Researcher: The target is a bacterial phosphoribosyl-AMP cyclohydrolase, with this sequence: MIELKFNEQGLIPAVVQDYKTGEVLMVAYMNKESFEKTLKGKKACFYSRSRKTLWLKGESSGNVQEVKEIYIDCDQDCILVKVKQVGDAACHTGYRSCFYRELKGGTLTVVGEKIFDPEKVYKK

The starting design is a 92-residue minibinder: DLASLEALFDRFLRELRELRRRYRRRAGRKSPAAVARFRSVAARHRSDIEADRRKQRELYREAGGRSTEEAREELRSYLRELYIDLAALAAQ

Co-folded model of the target and the binder:
Amino acid sequence: MIELKFNEQGLIPAVVQDYKTGEVLMVAYMNKESFEKTLKGKKACFYSRSRKTLWLKGESSGNVQEVKEIYIDCDQDCILVKVKQVGDAACHTGYRSCFYRELKGGTLTVVGEKIFDPEKVYKK
Amino acid sequence: DLASLEALFDRFLRELRELRRRYRRRAGRKSPAAVARFRSVAARHRSDIEADRRKQRELYREAGGRSTEEAREELRSYLRELYIDLAALAAQ
């Protein structure tokens, strides 16, 4: 019913935001199938351009992004998904958000919250 | 190039084997159901990665050696994501 404007590669960008705090967690792409799976399953499902396949974030561990709300931008070519990030870290680097570095005066400074150290995840 | 793609897959398959080995050493402290689930998921991930390797070889040949650095970085990020997800399962 809602008409989304996918690009020529059949993709639409999805901005993922924490539904309570408003923090932007990550950006990824969806195609029509992954968007439909996201709606039906209430868990964020994306499309990988390099692997040409769907991926449901956190599927194995249960650290999924549970969909709370979905917004469509004014031009209908971008999606905002408000989620509960199970497991707290949205980024494979162990940070809460993939946007954990601030660019200031030409320098990147880490300002984000680190939830786990990926170098130590299974060494304990 | 193709060698760099192959090295990327070899690296992640090696890391996956190491994760499975470490899990096995601690499996005595896990329920049988948790061990079975981890083994099943790990086997599926290995199978998927090997299928993707074959797909990437075909795409590389069909594109006459077209493998942009952007495409390789996206693939690396995805493989890292799969690894971390499996490691989080292993920690449960």
């Amino acid at each position: 019913m809602i008409e989304l404007k996918f690009n020529e590669q059949g993709l639409i960008p999805a901005v993922v935001q924490d539904y309570k705090t408003g923090e932007v967690l990550m950006v990824a792409y969806m195609n029509k199938e992954s968007f439909e799976k996201t709606l039906k399953g209430k868990k964020a499902c994306f499309y990988s351009r390099s692997r040409k396949t769907l991926w449901l974030k956190g599927e194995s561990s249960g650290n999924v992004q549970e969909v709370k709300e979905i917004y469509i931008d004014c031009d209908q070519d971008c999606i905002l998904v408000k989620v509960k990030q199970v497991g707290d870290a949205a980024c494979h680097t162990g940070y809460r958000s993939c946007f954990y570095r601030e660019l200031k005066g030409g320098t990147l400074t880490v300002v984000g919250e680190k939830i786990f150290d990926p170098e130590k995840v299974y060494k304990k | 190039d193709l060698a760099s793609l192959e090295a990327l897959f070899d690296r992640f398959l090696r890391e996956l084997r190491e994760l499975r080995r470490r899990y096995r050493r601690r499996a005595g402290r896990k329920s049988p159901a948790a061990v079975a689930r981890f083994r099943s998921v790990a086997a599926r991930h290995r199978s998927d990665i090997e299928a993707d390797r074959r797909k990437q070889r075909e795409l590389y040949r069909e594109a006459g050696g077209r493998s942009t650095e952007e495409a390789r970085e996206e693939l690396r990020s995805y493989l890292r994501e799969l690894y971390i997800d499996l490691a989080a399962l292993a920690a449960q």

Where do they meet?

Modeller: The binder's third helix runs along the target's Trp55, Lys57, the Gly58 to Ser61 stretch, His92 and Phe116 to Val121. Its second and third helices meet the target's Arg49 to Arg51 loop, and its first reaches the tail around target Tyr122. All structures and outcomes here are computed, with binding judged from predicted complexes and not from measurement.

Researcher: What do the binder substitutions Y78L and A87R do?

Modeller: This mutant is far less likely to bind, by the model. Tyr78 originally rests against the target's Arg51 and Trp55, and Ala87 against its Val121. No reliable complex emerges, but a long, charged arginine plausibly suits that small nonpolar contact poorly.

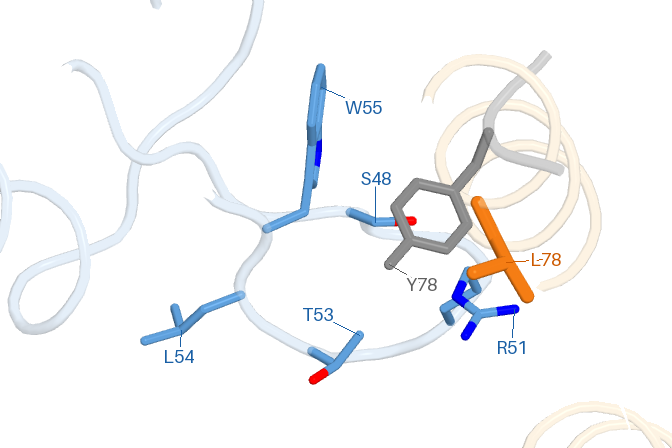
Y78L on the earlier pose near target Arg51 and Trp55, with the old side chain gray, the new one orange and target residues blue. These views use one predicted model apiece and draw its polar contacts as dashes; some don't hold up in repeat predictions, and the text doesn't count them.

Researcher: And D85S, A88V and L89F?

Modeller: Computed binding drops steeply, leaving no dependable pose. Asp85 hydrogen-bonds to the backbone and side chains of target Ser60 and Ser61, a network that a short, neutral serine probably cannot sustain. Enlarging Ala88 and Leu89 may also crowd that stretch.

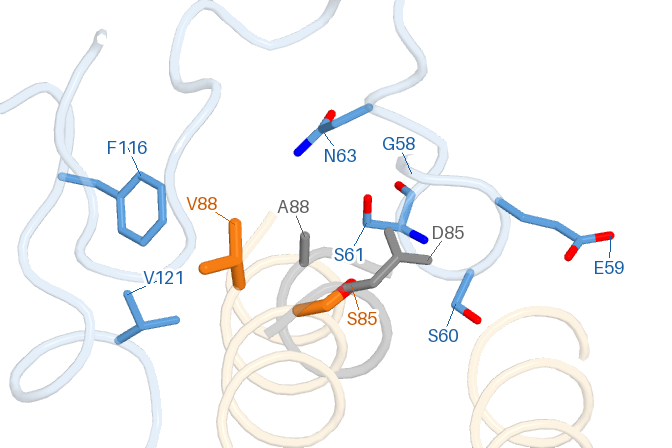
D85S and A88V beside target Ser60, Ser61 and Asn63.

Researcher: What about L19A with A88S?

Modeller: The pair is expected to reduce affinity greatly, and the binder cannot be placed with confidence. Leu19 leans on target Tyr122, whereas Ala88 only grazes the target. Lost hydrophobic bulk at 19 is a possible cause.

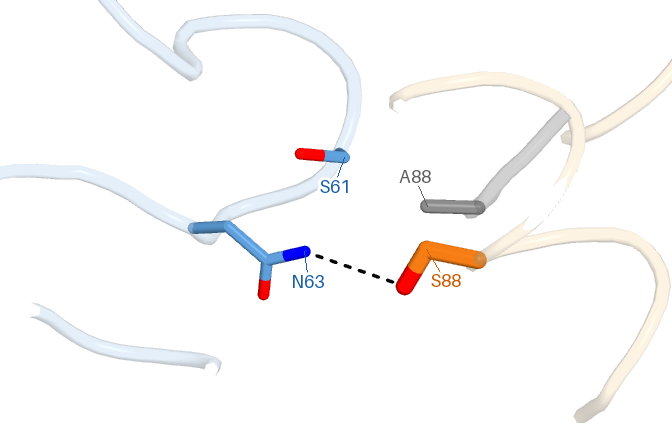
A88S near target Ser61 and Asn63.

Researcher: How do L19S, L75A and L79M fare?

Modeller: They score far below the starting design, with no trustworthy complex. Leu19 meets target Tyr122, Leu75 meets target Arg51, and Leu79 brushes that arginine. Shrinking two leucines removes nonpolar surface and might also loosen the binder's own helix packing.

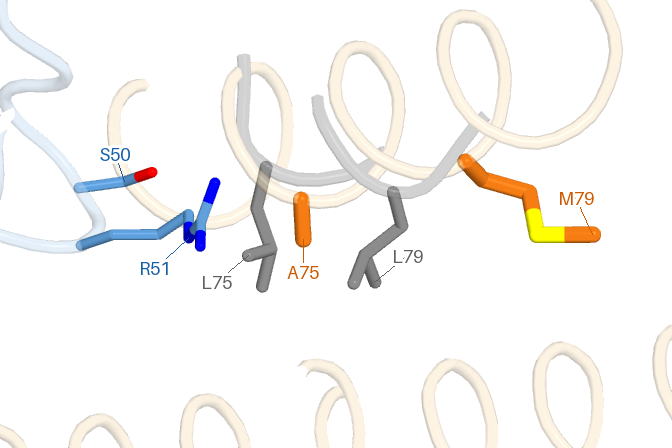
L75A and L79M near target Ser50 and Arg51.

Researcher: Take D52W, E74D and D85Q.

Modeller: That is expected to be a much weaker binder, and its pose is unresolved. Asp52 forms a salt bridge with target Arg51, Glu74 another with target Arg49, and Asp85 holds the target's serine pair. Two charges vanish and the third loses reach, so any could be responsible.

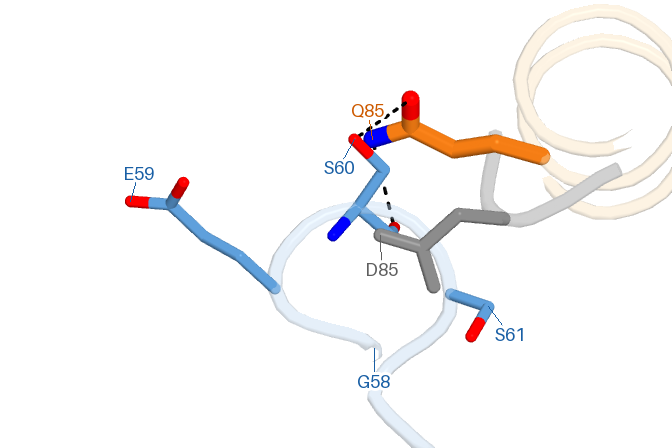
D85Q beside target Gly58 to Ser61.

Researcher: What happens with E74N and Q92S?

Modeller: Computed binding goes down sharply, without a credible pose. Besides its salt bridge, Glu74 hydrogen-bonds to the backbone of target Arg49 and Ser50, while Gln92 bonds to that of target Ser61. Both replacements are shorter and may fail to reach, and asparagine also lacks the charge.

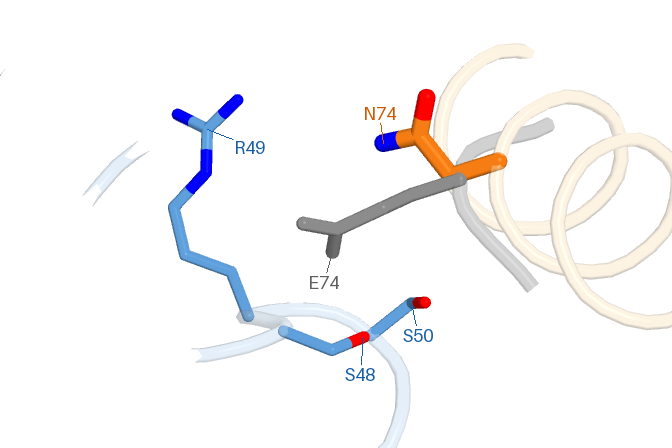
E74N near target Ser48, Arg49 and Ser50.

Researcher: And E6D with E81D?

Modeller: This mutant is expected to be a stronger binder and becomes the current lead. Asp81 keeps the glutamate's contact with target Trp55 and salt bridge to target Lys57, and adds a hydrogen bond to the tryptophan. The shorter side chain seems to position its carboxylate better, although binder Leu75 loses touch with target Arg51. Position 6 has no lasting target contact, which makes E81D the likelier cause.

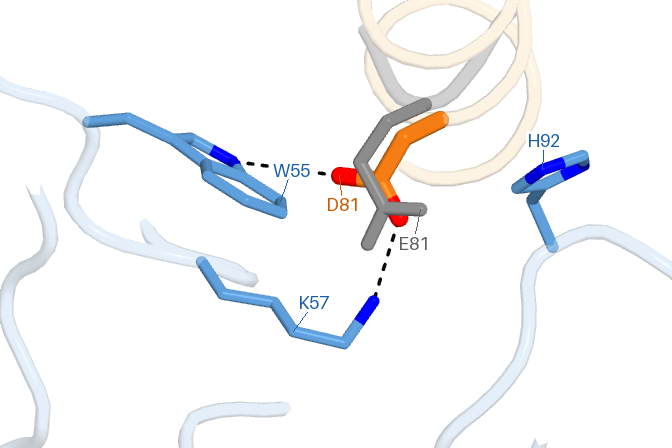
E81D with target Trp55, Lys57 and His92.

Researcher: From that lead, what do D85W and A87D do?

Modeller: They make binding much less likely, by the model, and no convincing complex forms. A bulky indole cannot mimic Asp85's carboxylate, which now also bonds to the backbone of target Glu59. Aspartate at 87 would put a charge where alanine meets the target's nonpolar Val121.

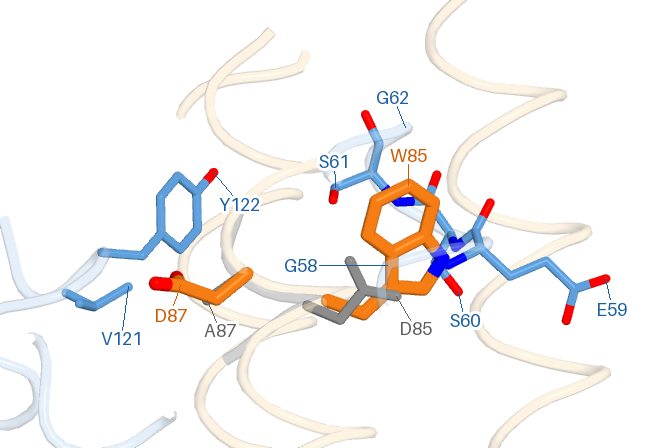
D85W and A87D on the earlier pose, near target Ser60, Ser61 and Val121.

Researcher: How about Q56M, D85E and A91V?

Modeller: The mutant scores far below the current lead, with its placement uncertain. Methionine cannot reproduce Gln56's hydrogen bond to the backbone of target Ser50, and Ala91 only skims target Tyr122. Glutamate preserves the charge at 85, so if that substitution is the problem, length matters too.

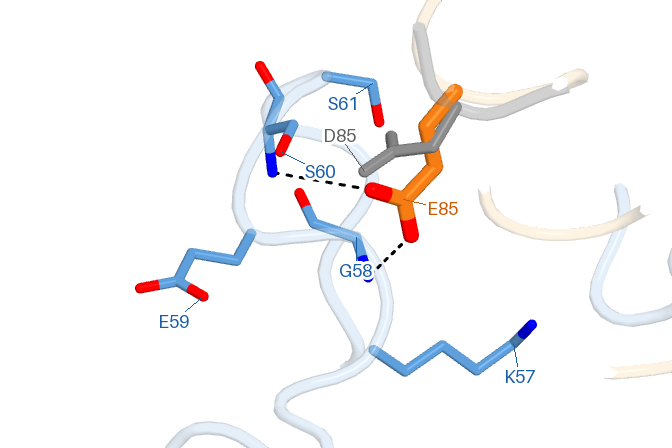
D85E beside target Lys57 to Ser61.

Researcher: What of R22V, S77E and L86D?

Modeller: A large loss of affinity is expected, and no pose is reliable. Arg22 lies along target Tyr122 and Lys123 and bonds to the tyrosine's backbone, which valine's side chain cannot do. Ser77's hydrogen bond to target His92 is also at risk, and aspartate in place of Leu86, which hardly meets the target, may destabilize the helix.

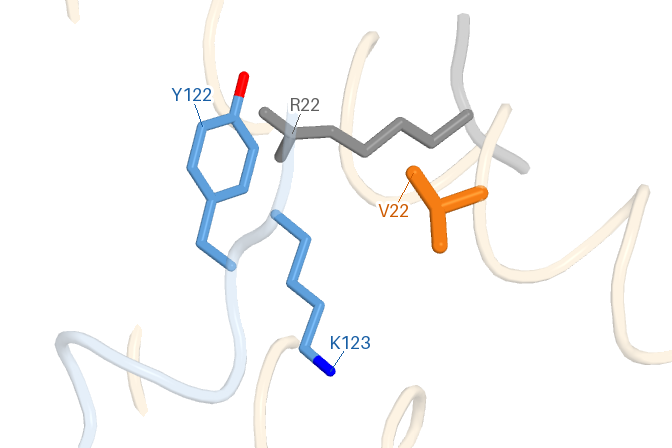
R22V near target Tyr122 and Lys123.

Researcher: And Y23R with L59I?

Modeller: Computed binding falls a long way, with no settled complex. Tyr23 only brushes target Tyr122, and Leu59 now only brushes target Lys52, so the contacts do not explain this result.

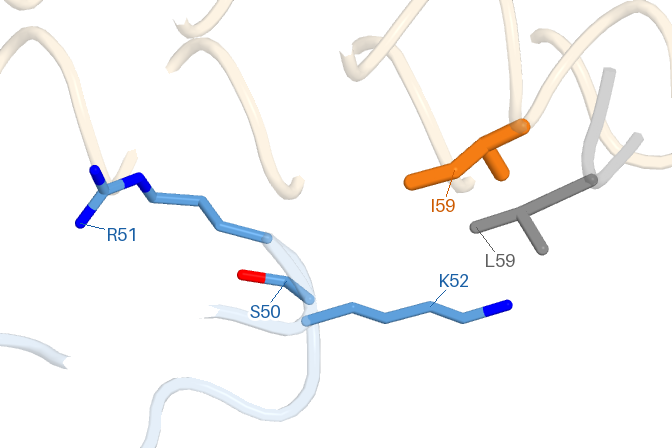
L59I near target Ser50, Arg51 and Lys52.

Researcher: What do S4E and A71D do?

Modeller: They are expected to enhance affinity, and both carry forward into the current lead. Position 4 stays off the interface, and Asp71 grazes target Ser50 as alanine did. Binder Leu75 gains contact with target Ser50 and Arg51, while binder Lys55 loses its bond to the Arg51 backbone. Extra negative charge may suit this arginine-rich loop, though neither new residue shows a salt bridge to it.

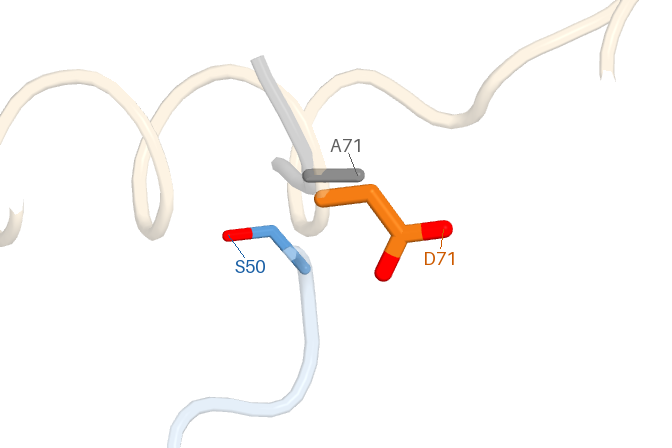
A71D beside target Ser50.

Researcher: What about L59Y and L75A?

Modeller: The result is expected to be a far weaker binder. Ala75 gives up the leucine's contacts with target Ser50 and Arg51, and the larger Tyr59 settles against target Arg49 and Ser50 in a shifted pose. Binder Arg11 gains a salt bridge to target Glu119, but binder Arg37 and Gln56 lose hydrogen bonds and Arg22 lifts off target Tyr122. The new contacts apparently do not compensate.

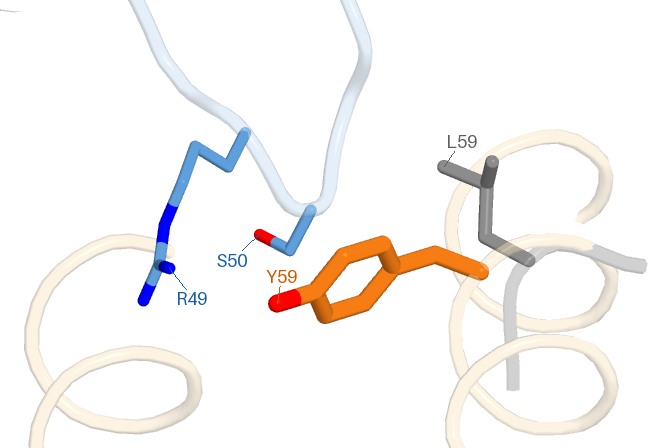
L59Y near target Arg49 and Ser50, with the old binder laid onto the new pose.

Researcher: And D48V, I84K and Q92S?

Modeller: These score well below the current lead, a large drop. Ile84 nestles against the target's His92, Phe116 and Pro118. Lysine keeps those contacts and bonds to the backbone of target Ala89, but brings its positive charge near target Lys57, probably causing repulsion. The pose moves, binder Asp81 loses its bond to target Trp55, and Ser92 no longer reaches target Ser61. Position 48 remains marginal.

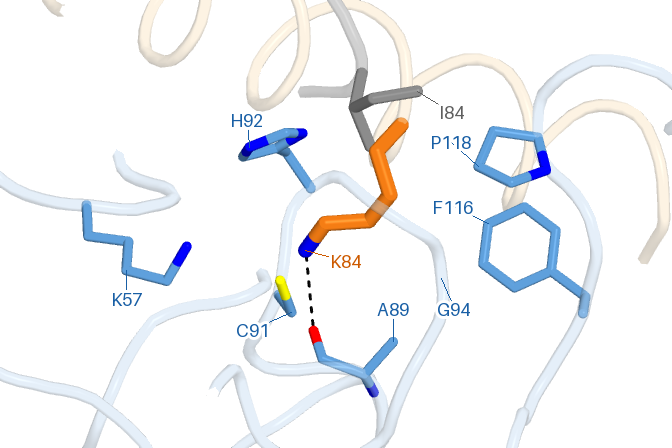
I84K among target Lys57, His92, Phe116 and Pro118.

Researcher: How does Q56M fare with A87V?

Modeller: Computed binding goes down. Met56 touches target Ser50 but loses glutamine's hydrogen bond to its backbone. Val87 loses alanine's contact with target Val121 and merely skims target Tyr122, suggesting that a branched side chain fits less well there.

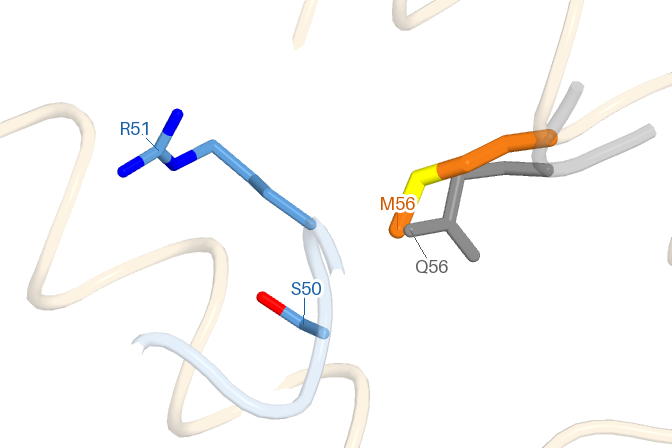
Q56M near target Ser50 and Arg51.

Researcher: And Y78L with R80Y?

Modeller: The mutant is less likely to bind, by the model. Leu78 still meets target Ser48 and Trp55 but loses the tyrosine's contact and hydrogen bond with target Arg51. Tyr80 keeps arginine's contact with target His92 and adds target Tyr122, while binder Arg22 comes away from that tyrosine, perhaps displaced. Binder Glu74 trades a bond to target Ser48 for a salt bridge to target Arg49. The milder drop hints that A87R contributed when it accompanied Y78L.

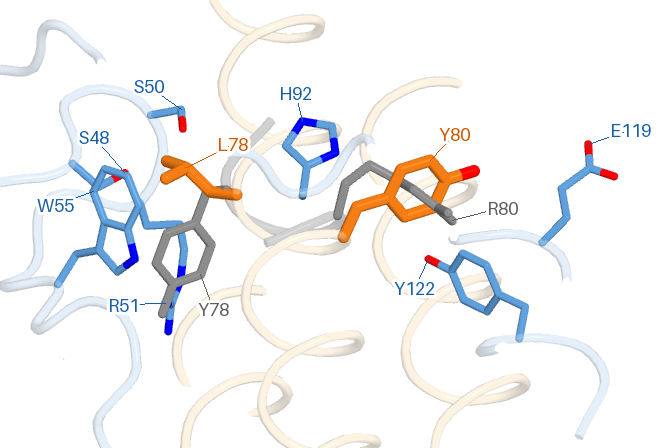
Y78L and R80Y with target Arg51, Trp55, His92 and Tyr122.

Researcher: What about R46Q, E50R and Y78V?

Modeller: This mutant scores above the current lead and replaces it. Val78 keeps contact with target Ser48 and Trp55 while giving up target Arg51, against which binder Asp52 and Leu75 also stop resting. Binder positions 46 and 50 make no lasting target contact before or after. The tyrosine ring is evidently dispensable here, but the contacts do not explain the gain, and no single substitution can be credited.

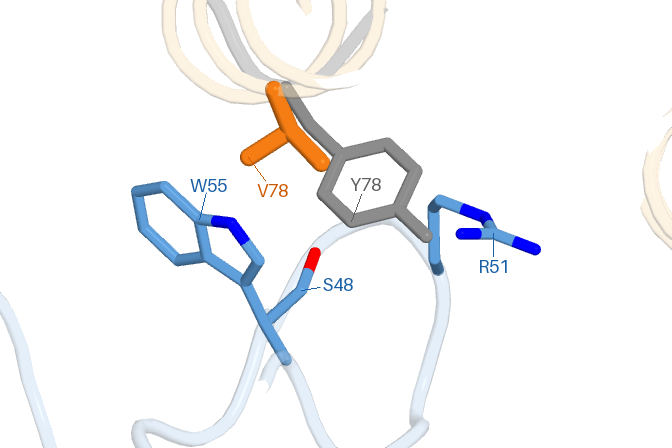
Y78V near target Ser48, Arg51 and Trp55.

Researcher: Which design is best overall?

Modeller: That last mutant, carrying S4E, E6D, R46Q, E50R, A71D, Y78V and E81D. It scores far above the start and has a confidently predicted interface. Its sequence is: DLAELDALFDRFLRELRELRRRYRRRAGRKSPAAVARFRSVAARHQSDIRADRRKQRELYREAGGRSTEEDREELRSVLRDLYIDLAALAAQ

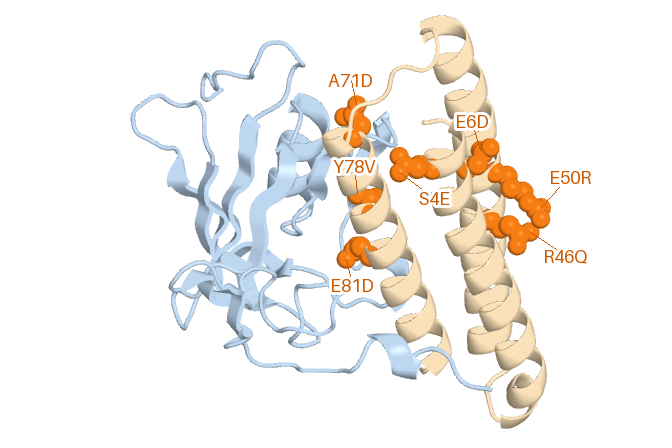
The final complex, with the target pale blue, the binder pale orange and side chains that differ from the start as orange spheres.

Researcher: So what does this target want from a binder?

Modeller: The predictions favor well-placed acids along the third helix: Asp85 for the target's Glu59 to Ser61 stretch, Asp81 for its Trp55 and Lys57, and Glu74 for its Ser48 to Ser50, with Glu70 pairing with its Arg49. On the second helix, Asp52 pairs with target Arg51 and Gln56 bonds to the target's Ser50 backbone.

Among the acids they favor nonpolar side chains: Leu75 against target Ser50, Ile84 against target Phe116 and Pro118, and a small Ala87 against target Val121. Valine suffices at 78, beside target Trp55. The binder's Arg22 and Arg26 hold the target's tail, and its Gln92 reaches target Ser61.

The predictions argue against replacing Asp85, even with glutamate, shortening Glu74, shrinking Leu19 or Leu75, placing a positive charge at 84, or adding bulk or charge at 87. Every mutant combines substitutions, so each of these preferences is an inference.